Variants of a nanobody against Pyrobombus glutathione transferase

The target is glutathione transferase from Pyrobombus: MFLVTPYGLLPMLVADRRKVAQSTAICRYLAKQYDLAGKTDWANLHIDATVDTIHDIRHKIAAFHYEEDEKVKAAKRKAAEETLPFILERLDQQVKENDGYLYDGTLSWADLTFVALLDYLNFMYKSDLIENYENLKLLEKKVLLLPKIKNWIERRPVSEF

The starting nanobody, numbered sequentially along its chain, is: EVQLVESGGGLVQAGGSLRLSCAASGFGFGPYAVDWYRQAPGKQRVVVASILPFNVKIYSNSVKGRFTISRDNAKNTVYLQMNSLKPEDTAVYYCAATSYDEALGALITYWGQGTQVTVSS

Co-folded model of the target and the binder:
Amino acid sequence: MFLVTPYGLLPMLVADRRKVAQSTAICRYLAKQYDLAGKTDWANLHIDATVDTIHDIRHKIAAFHYEEDEKVKAAKRKAAEETLPFILERLDQQVKENDGYLYDGTLSWADLTFVALLDYLNFMYKSDLIENYENLKLLEKKVLLLPKIKNWIERRPVSEF
Amino acid sequence: EVQLVESGGGLVQAGGSLRLSCAASGFGFGPYAVDWYRQAPGKQRVVVASILPFNVKIYSNSVKGRFTISRDNAKNTVYLQMNSLKPEDTAVYYCAATSYDEALGALITYWGQGTQVTVSS
């Protein structure tokens, strides 16, 4: 999760998947600081569009998860269950076409955004959102195994959180 | 020299429990993602539980709430605690360990030989 707290930074990403989502602008800024943004305007357009798609998934799930009226909640969940497979299949194919990443065969903040949010999305969805999407599952595994990700996590301040 | 050995399988009645173990030799599990797969007769091998770096645990929807994956670094062993077993859980269970190989730029996976779990009704 890319949550910004008074002490929050990108290295807290994997450890805090349950915080409220952070500003996309702050996450993009941090991505540039950690060499996770695209090198051209065209690259960043595609990365930004992918990040927007990931947040669309989050919003659809959150819309029913936080709904208090049980009839409305059930209707929103049904609508999400009809729409999410299309979005997830597109993202899964995108990972396949980009050699195991969401953009251009290289790690970007789109990958981190997706992986950081998965635990929270699964919590709200009440099941494994990507169980049937092999390329997305491999992406999660790869991101968490990359030495670069390990180094970022090891450099974070020690805290309860 | 790298070897994964599963154990703890057997015959159990529905509602019962088993604890599977996956012990590694020739490498340490610490930097690895470890998955438990199962293959029912006539079916494809599917993942049922994973433990990833930073203690990220993932369960298939069919076993969530009944199975628990854990790691013991001192024994270089990963466990699958299987509770409330059903006949549908009958399968050969495989342990797999995956790491990122920087030289190849790719994930490398090692597999065990499997352990049979049979759940009778």

All structures, and the effect of every edit, are inferred from computer predictions rather than measured.

What happens when Gly30, in the binder's CDR1 loop, takes on an amide side chain through p.Gly30Asn?

Prediction: The variant ranks far below the starting design, which remains the parent sequence. Gly30 has no stable contact with the target, yet with asparagine the binder cannot be placed reliably. The contacts do not explain why.

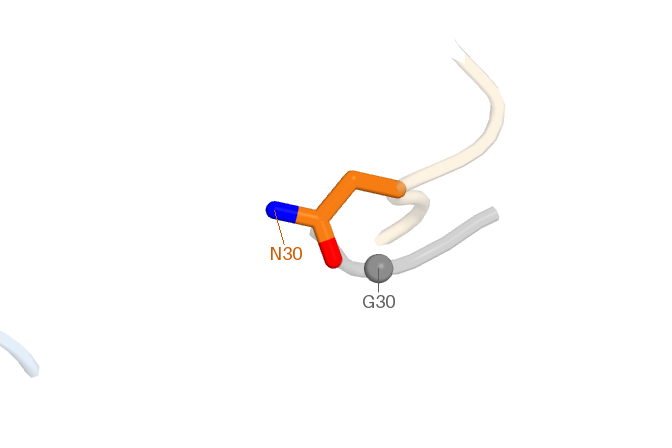
The p.Gly30Asn variant is laid onto the earlier design's pose, with the old residue gray and the new orange; target residues, blue in close-ups, are too distant to be drawn. Dashes in these pictures mark polar contacts in a single prediction; some don't hold up in repeat predictions, and the text doesn't count them.

How does a smaller hydrophobic residue fare in CDR2, with p.Phe54Val?

Prediction: Computed binding goes down sharply. The binder's Phe54 lies against target Leu144, Lys150 and Ile153, and with valine no convincing complex emerges. A short, branched side chain probably cannot cover the same helical surface.

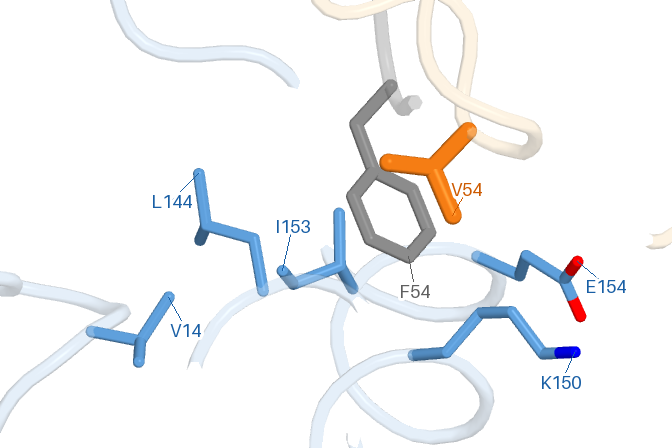
The p.Phe54Val edit is shown with target Val14, Leu144, Lys150, Ile153 and Glu154.

What if an acidic side chain in CDR3 is shortened by one carbon, as in p.Glu102Asp?

Prediction: This variant comes out far behind. Binder Glu102 rests against target Pro147, whereas aspartate leaves the binder's position uncertain. The charge is unchanged, so reach or loop shape may be what matters.

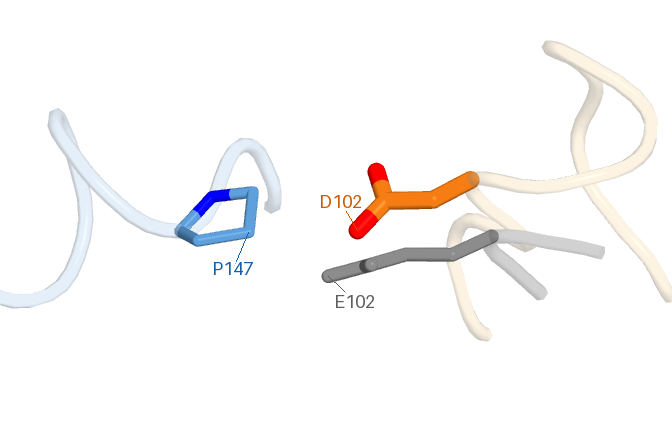
The p.Glu102Asp edit appears beside target Pro147.

And what does proline do at the same position, in p.Glu102Pro?

Prediction: It also ranks far lower. The arrangement in which Glu102 meets target Pro147 gives way to no dependable one. Proline, like aspartate, lacks glutamate's reach, and it may also constrain the loop.

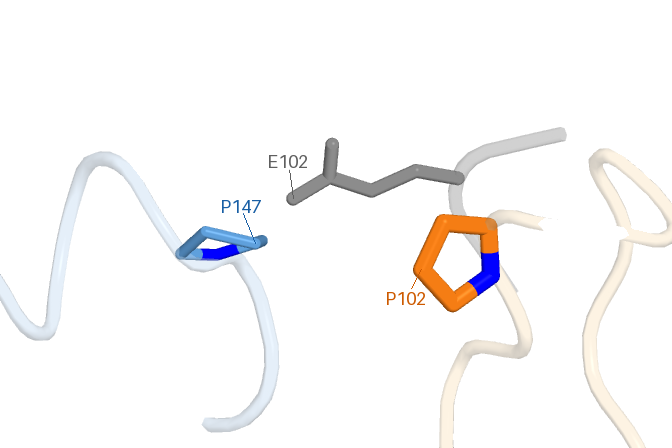
The p.Glu102Pro variant is laid onto the earlier design's pose, near target Pro147.

What follows from a larger aromatic group in CDR2, with p.Phe54Trp?

Prediction: The variant falls far behind the parent sequence. Phenylalanine fits against target Leu144, Lys150 and Ile153, but the tryptophan variant has no trustworthy placement. Together with valine, this suggests that the patch needs a particular shape as well as hydrophobicity.

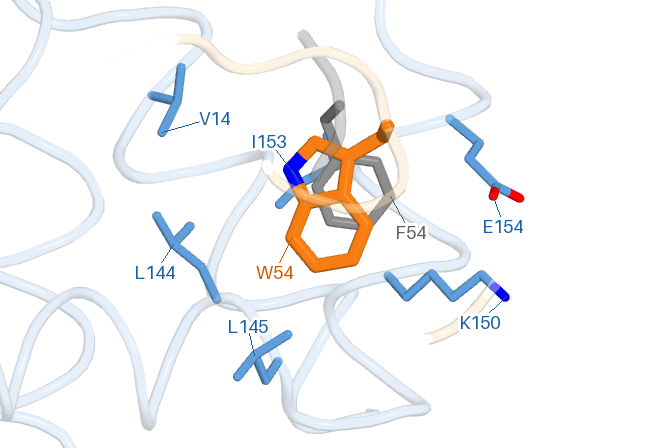
The p.Phe54Trp edit is drawn among target Val14, Leu144, Leu145, Lys150, Ile153 and Glu154.

What does an added negative charge do in CDR3, with p.Gly105Asp?

Prediction: Computed binding goes up greatly, and this variant becomes the parent sequence. The binder's Gly105 has no lasting target contact. Asp105 forms a salt bridge and a backbone hydrogen bond with target Lys142, and it both touches and hydrogen-bonds to target Tyr101. A carboxylate suits a neighbouring amine and hydroxyl, which plausibly explains the gain. Elsewhere, binder Leu107 picks up target Lys141, while binder Glu102 leaves target Pro147, so that contact appears dispensable here.

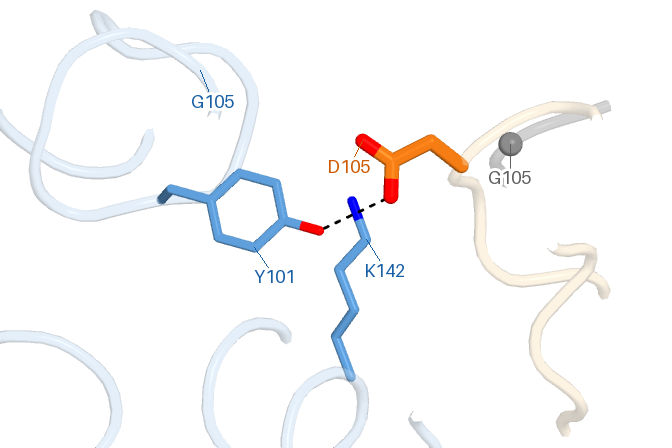
The binder's p.Gly105Asp edit is shown with the target's Tyr101, Gly105 and Lys142.

With Asp105 in place, how does p.Asp35Pro fare in CDR1?

Prediction: It ranks much lower. Binder Asp35 makes a salt bridge with target Lys141, and with proline the complex is no longer clearly defined. Proline cannot pair with the lysine and may also disturb the backbone.

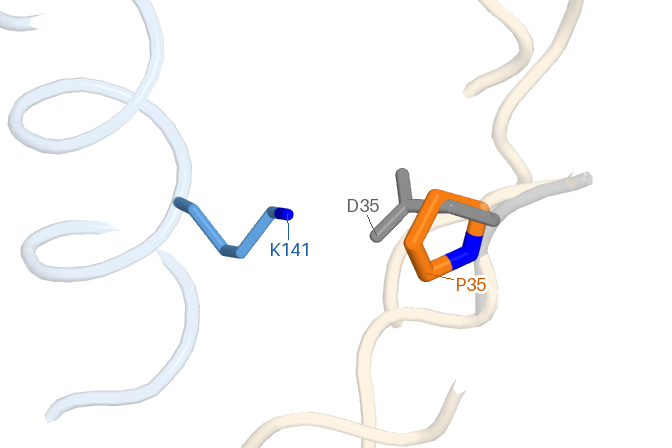
The p.Asp35Pro variant is laid onto the earlier design's pose, beside target Lys141.

What about exchanging one aromatic residue for another in CDR3, with p.Tyr100Trp?

Prediction: Computed binding drops steeply. Binder Tyr100 nestles among target Lys142, Leu145, Leu146 and Pro147, while tryptophan yields no reliable arrangement. Its fused rings may be too bulky for this largely nonpolar site.

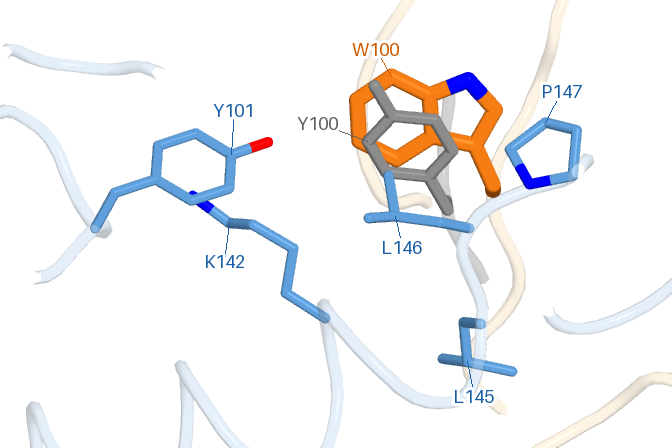
The p.Tyr100Trp edit appears with target Tyr101, Lys142, Leu145, Leu146 and Pro147.

How does binder position 35 respond to an aromatic ring bearing a hydroxyl, in p.Asp35Tyr?

Prediction: The variant comes out far behind. Tyrosine cannot reproduce aspartate's salt bridge to target Lys141, and the binder's placement becomes doubtful. Two very different neutral replacements fare alike, which points toward the lost charge, although either could also fit poorly.

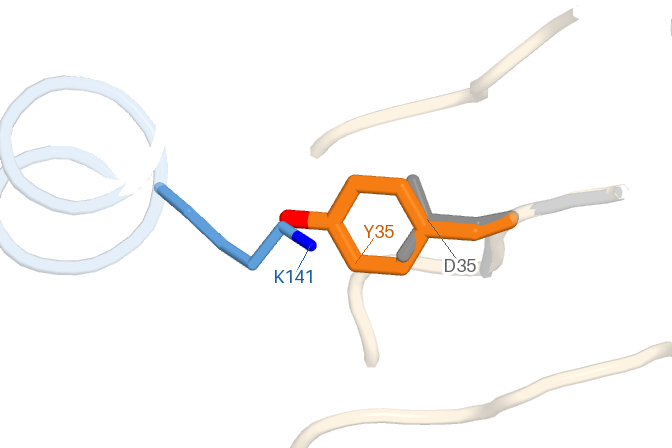
The p.Asp35Tyr variant is laid onto the earlier design's pose, next to target Lys141.

What does a small, branched, polar residue do in CDR1, with p.Gly30Thr?

Prediction: The variant ranks higher, and Thr30 is carried forward alongside Asp105. Neither glycine nor threonine contacts the target consistently, but binder Lys64 gains a hydrogen bond to the backbone of target Lys126. The effect may be indirect, and its cause is unclear. Asparagine at this position is tested on a different parent sequence, so the two replacements are not directly comparable.

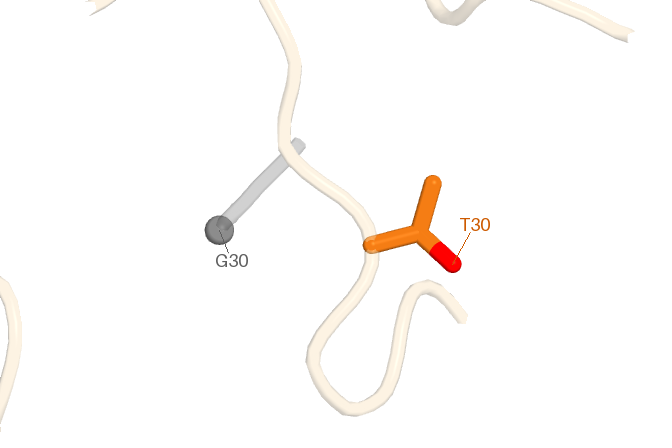
For p.Gly30Thr, the old binder is laid onto the new pose, with no target residue near enough to draw.

How does p.Phe54Val behave now that the parent sequence carries Thr30 and Asp105?

Prediction: Once more it ranks far lower. Here Phe54 touches target Leu144, Ile149, Lys150, Ile153 and Glu154, and valine keeps only Ile153 and Glu154. Binder Pro53 and Val56 also lose target Leu144, and binder Leu52 loses target Glu140. New contacts from binder Ala33 to target Leu145 and binder Pro53 to target Lys150 apparently cannot offset the looser CDR2 packing.

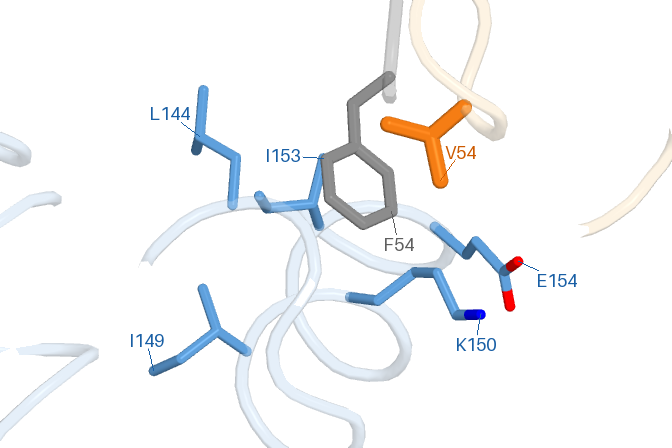
The p.Phe54Val edit is shown with target Leu144, Ile149, Lys150, Ile153 and Glu154.

What happens when a long, positive side chain replaces a hydrophobic one in CDR2, with p.Ile58Arg?

Prediction: This variant comes out ahead and becomes the parent sequence. Ile58 lies against target Asp128, a nonpolar group beside a charge. Arg58 instead forms salt bridges with target Asp119 and Glu140, probably a better match for this acidic region. Binder Asn61 gains contact with target Ser127, while the hydrogen bond from binder Lys64 to target Lys126 disappears.

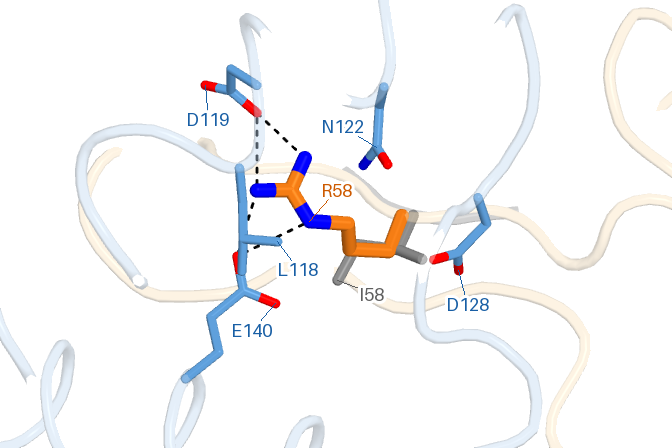
The p.Ile58Arg edit is drawn with target Leu118, Asp119, Asn122, Asp128 and Glu140.

What comes of trading a CDR2 proline for a branched hydrocarbon side chain, in p.Pro53Ile?

Prediction: Computed binding goes down by a wide margin. Pro53 sits against target Leu144 and Leu145, whereas isoleucine keeps Leu144 but exchanges Leu145 for Lys150. Losing the leucine contact may matter, as may losing proline's restraint on the loop.

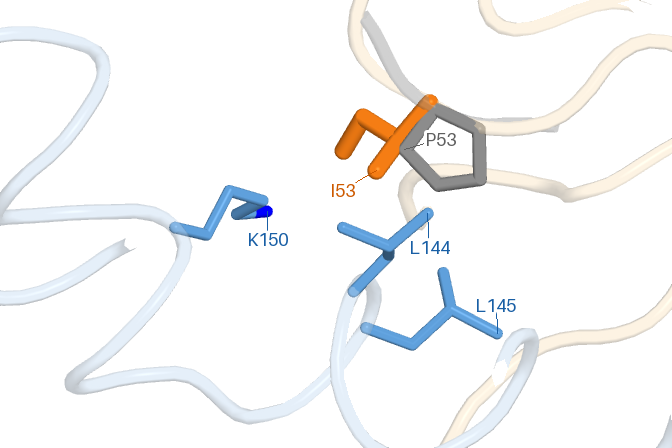
The p.Pro53Ile edit appears with target Leu144, Leu145 and Lys150.

How does an acidic residue fare near target Lys150, with the binder edit p.Phe54Glu?

Prediction: It ranks lower. Phe54 covers target Leu144, Lys150 and Ile153, while glutamate retains only Ile153 and makes no salt bridge. The lysine seems to serve here as a packing surface. The setback is smaller than with valine or tryptophan, but the parent sequences differ.

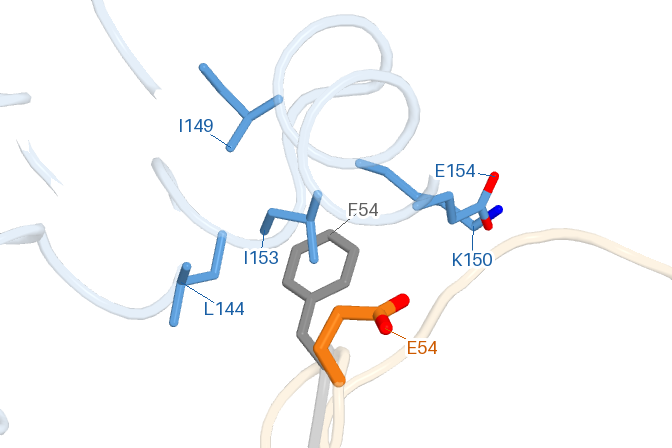
The p.Phe54Glu edit is shown among target Leu144, Ile149, Lys150, Ile153 and Glu154.

What if a CDR2 leucine becomes aromatic, through p.Leu52Phe?

Prediction: The variant comes out behind. Both side chains meet target Glu140, Lys141 and Leu144, but binder Pro53 and Phe54 now lose Leu144. Binder Ala33 gains target Leu145, and binder Phe54 gains target Glu154. The larger ring may keep its own contacts at the cost of displacing its neighbours.

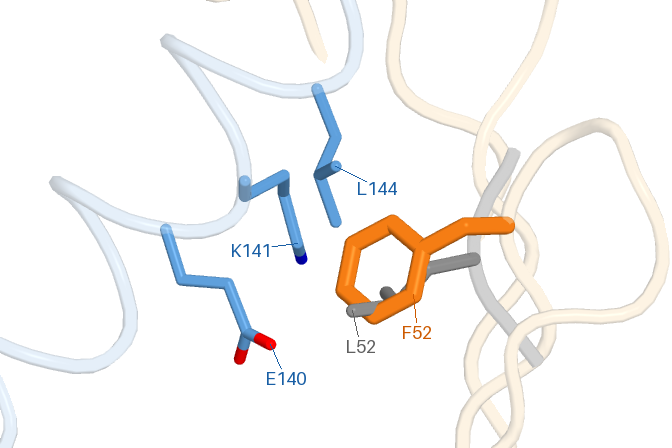
The p.Leu52Phe edit is drawn beside target Glu140, Lys141 and Leu144.

Where does histidine stand at binder position 58, with p.Arg58His?

Prediction: It ranks about level, and the parent sequence keeps Arg58. The salt bridges to target Asp119 and Glu140 give way to a hydrogen bond and packing with Glu140, and binder Asn61 loses its packing against target Glu131. A polar partner for Glu140 may therefore be enough, even without a full positive charge.

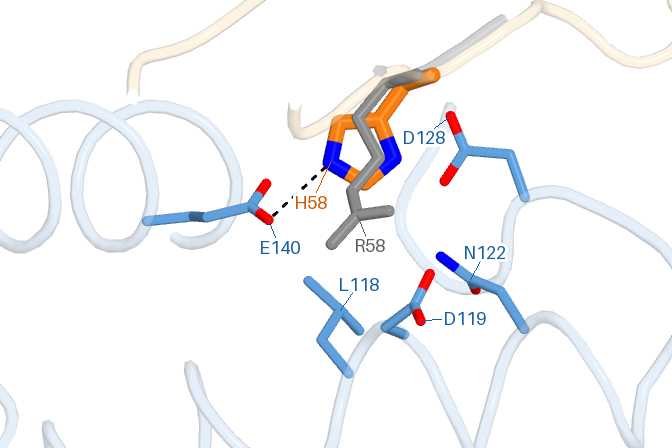
The p.Arg58His edit appears with target Leu118, Asp119, Asn122, Asp128 and Glu140.

What does a more polar ring do at binder position 52, in p.Leu52Tyr?

Prediction: Computed binding goes down. Tyrosine keeps leucine's contacts with target Lys141 and Leu144 but loses Glu140. Although binder Ala33 gains target Leu145, binder Pro53 and Val56 part from target Leu144, and binder Asp105 loses its backbone hydrogen bond with target Lys142. As with phenylalanine, extra bulk seems to unsettle the surrounding fit.

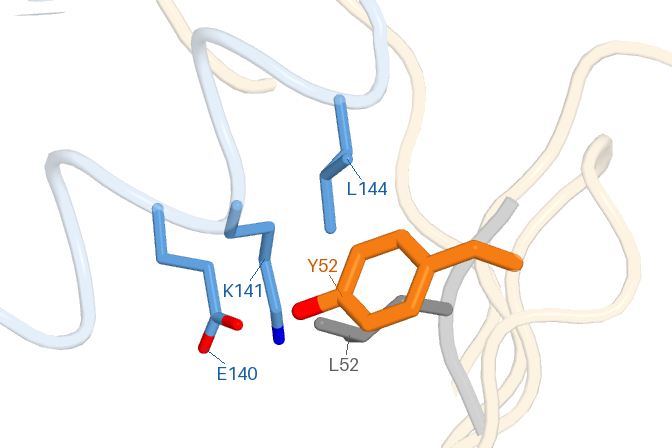
The p.Leu52Tyr edit is shown beside target Glu140, Lys141 and Leu144.

The highest-ranked variant overall carries p.Gly30Thr + p.Ile58Arg + p.Gly105Asp. It comes out far ahead of the starting design in the prediction, and its interface is modelled with confidence.

Its sequence is: EVQLVESGGGLVQAGGSLRLSCAASGFGFTPYAVDWYRQAPGKQRVVVASILPFNVKRYSNSVKGRFTISRDNAKNTVYLQMNSLKPEDTAVYYCAATSYDEALDALITYWGQGTQVTVSS

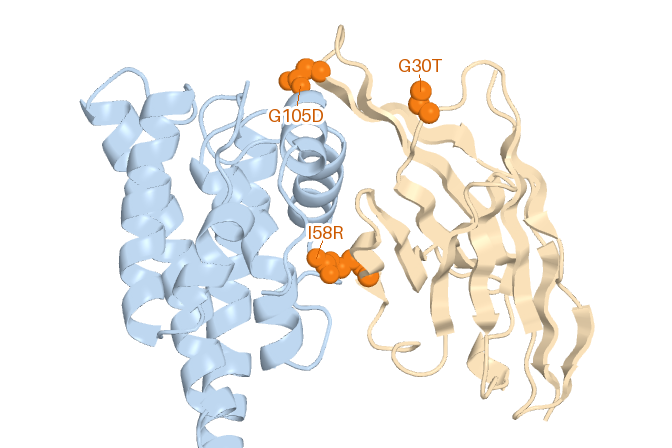
The whole final complex shows the target in pale blue and the binder in pale orange, with side chains that differ from the start as orange spheres.

What, then, does this target want from a binder? The predictions favor closely fitted nonpolar contacts along the target stretch from Leu144 to Ile153. The binder supplies these with an aliphatic Leu52, a rigid Pro53, a small Val56 and the single aromatic rings of Phe54 and Tyr100.

Around that patch, they favor complementary charges and hydrogen bonds: binder Asp35 for target Lys141, binder Asp105 for target Lys142 and Tyr101, and arginine or histidine at binder position 58 for target Glu140. With Asp105 present, they also prefer threonine to glycine at binder position 30, although it has no consistent target contact.

In the binder, the predictions argue against larger rings at positions 52, 54 and 100, valine or glutamate at 54, isoleucine at 53, and giving up the acid at 35. In the starting sequence, they also disfavor asparagine at 30 and aspartate or proline at 102. The favored pattern preserves the shape of the hydrophobic contacts and gives the charged target residues around them suitable partners.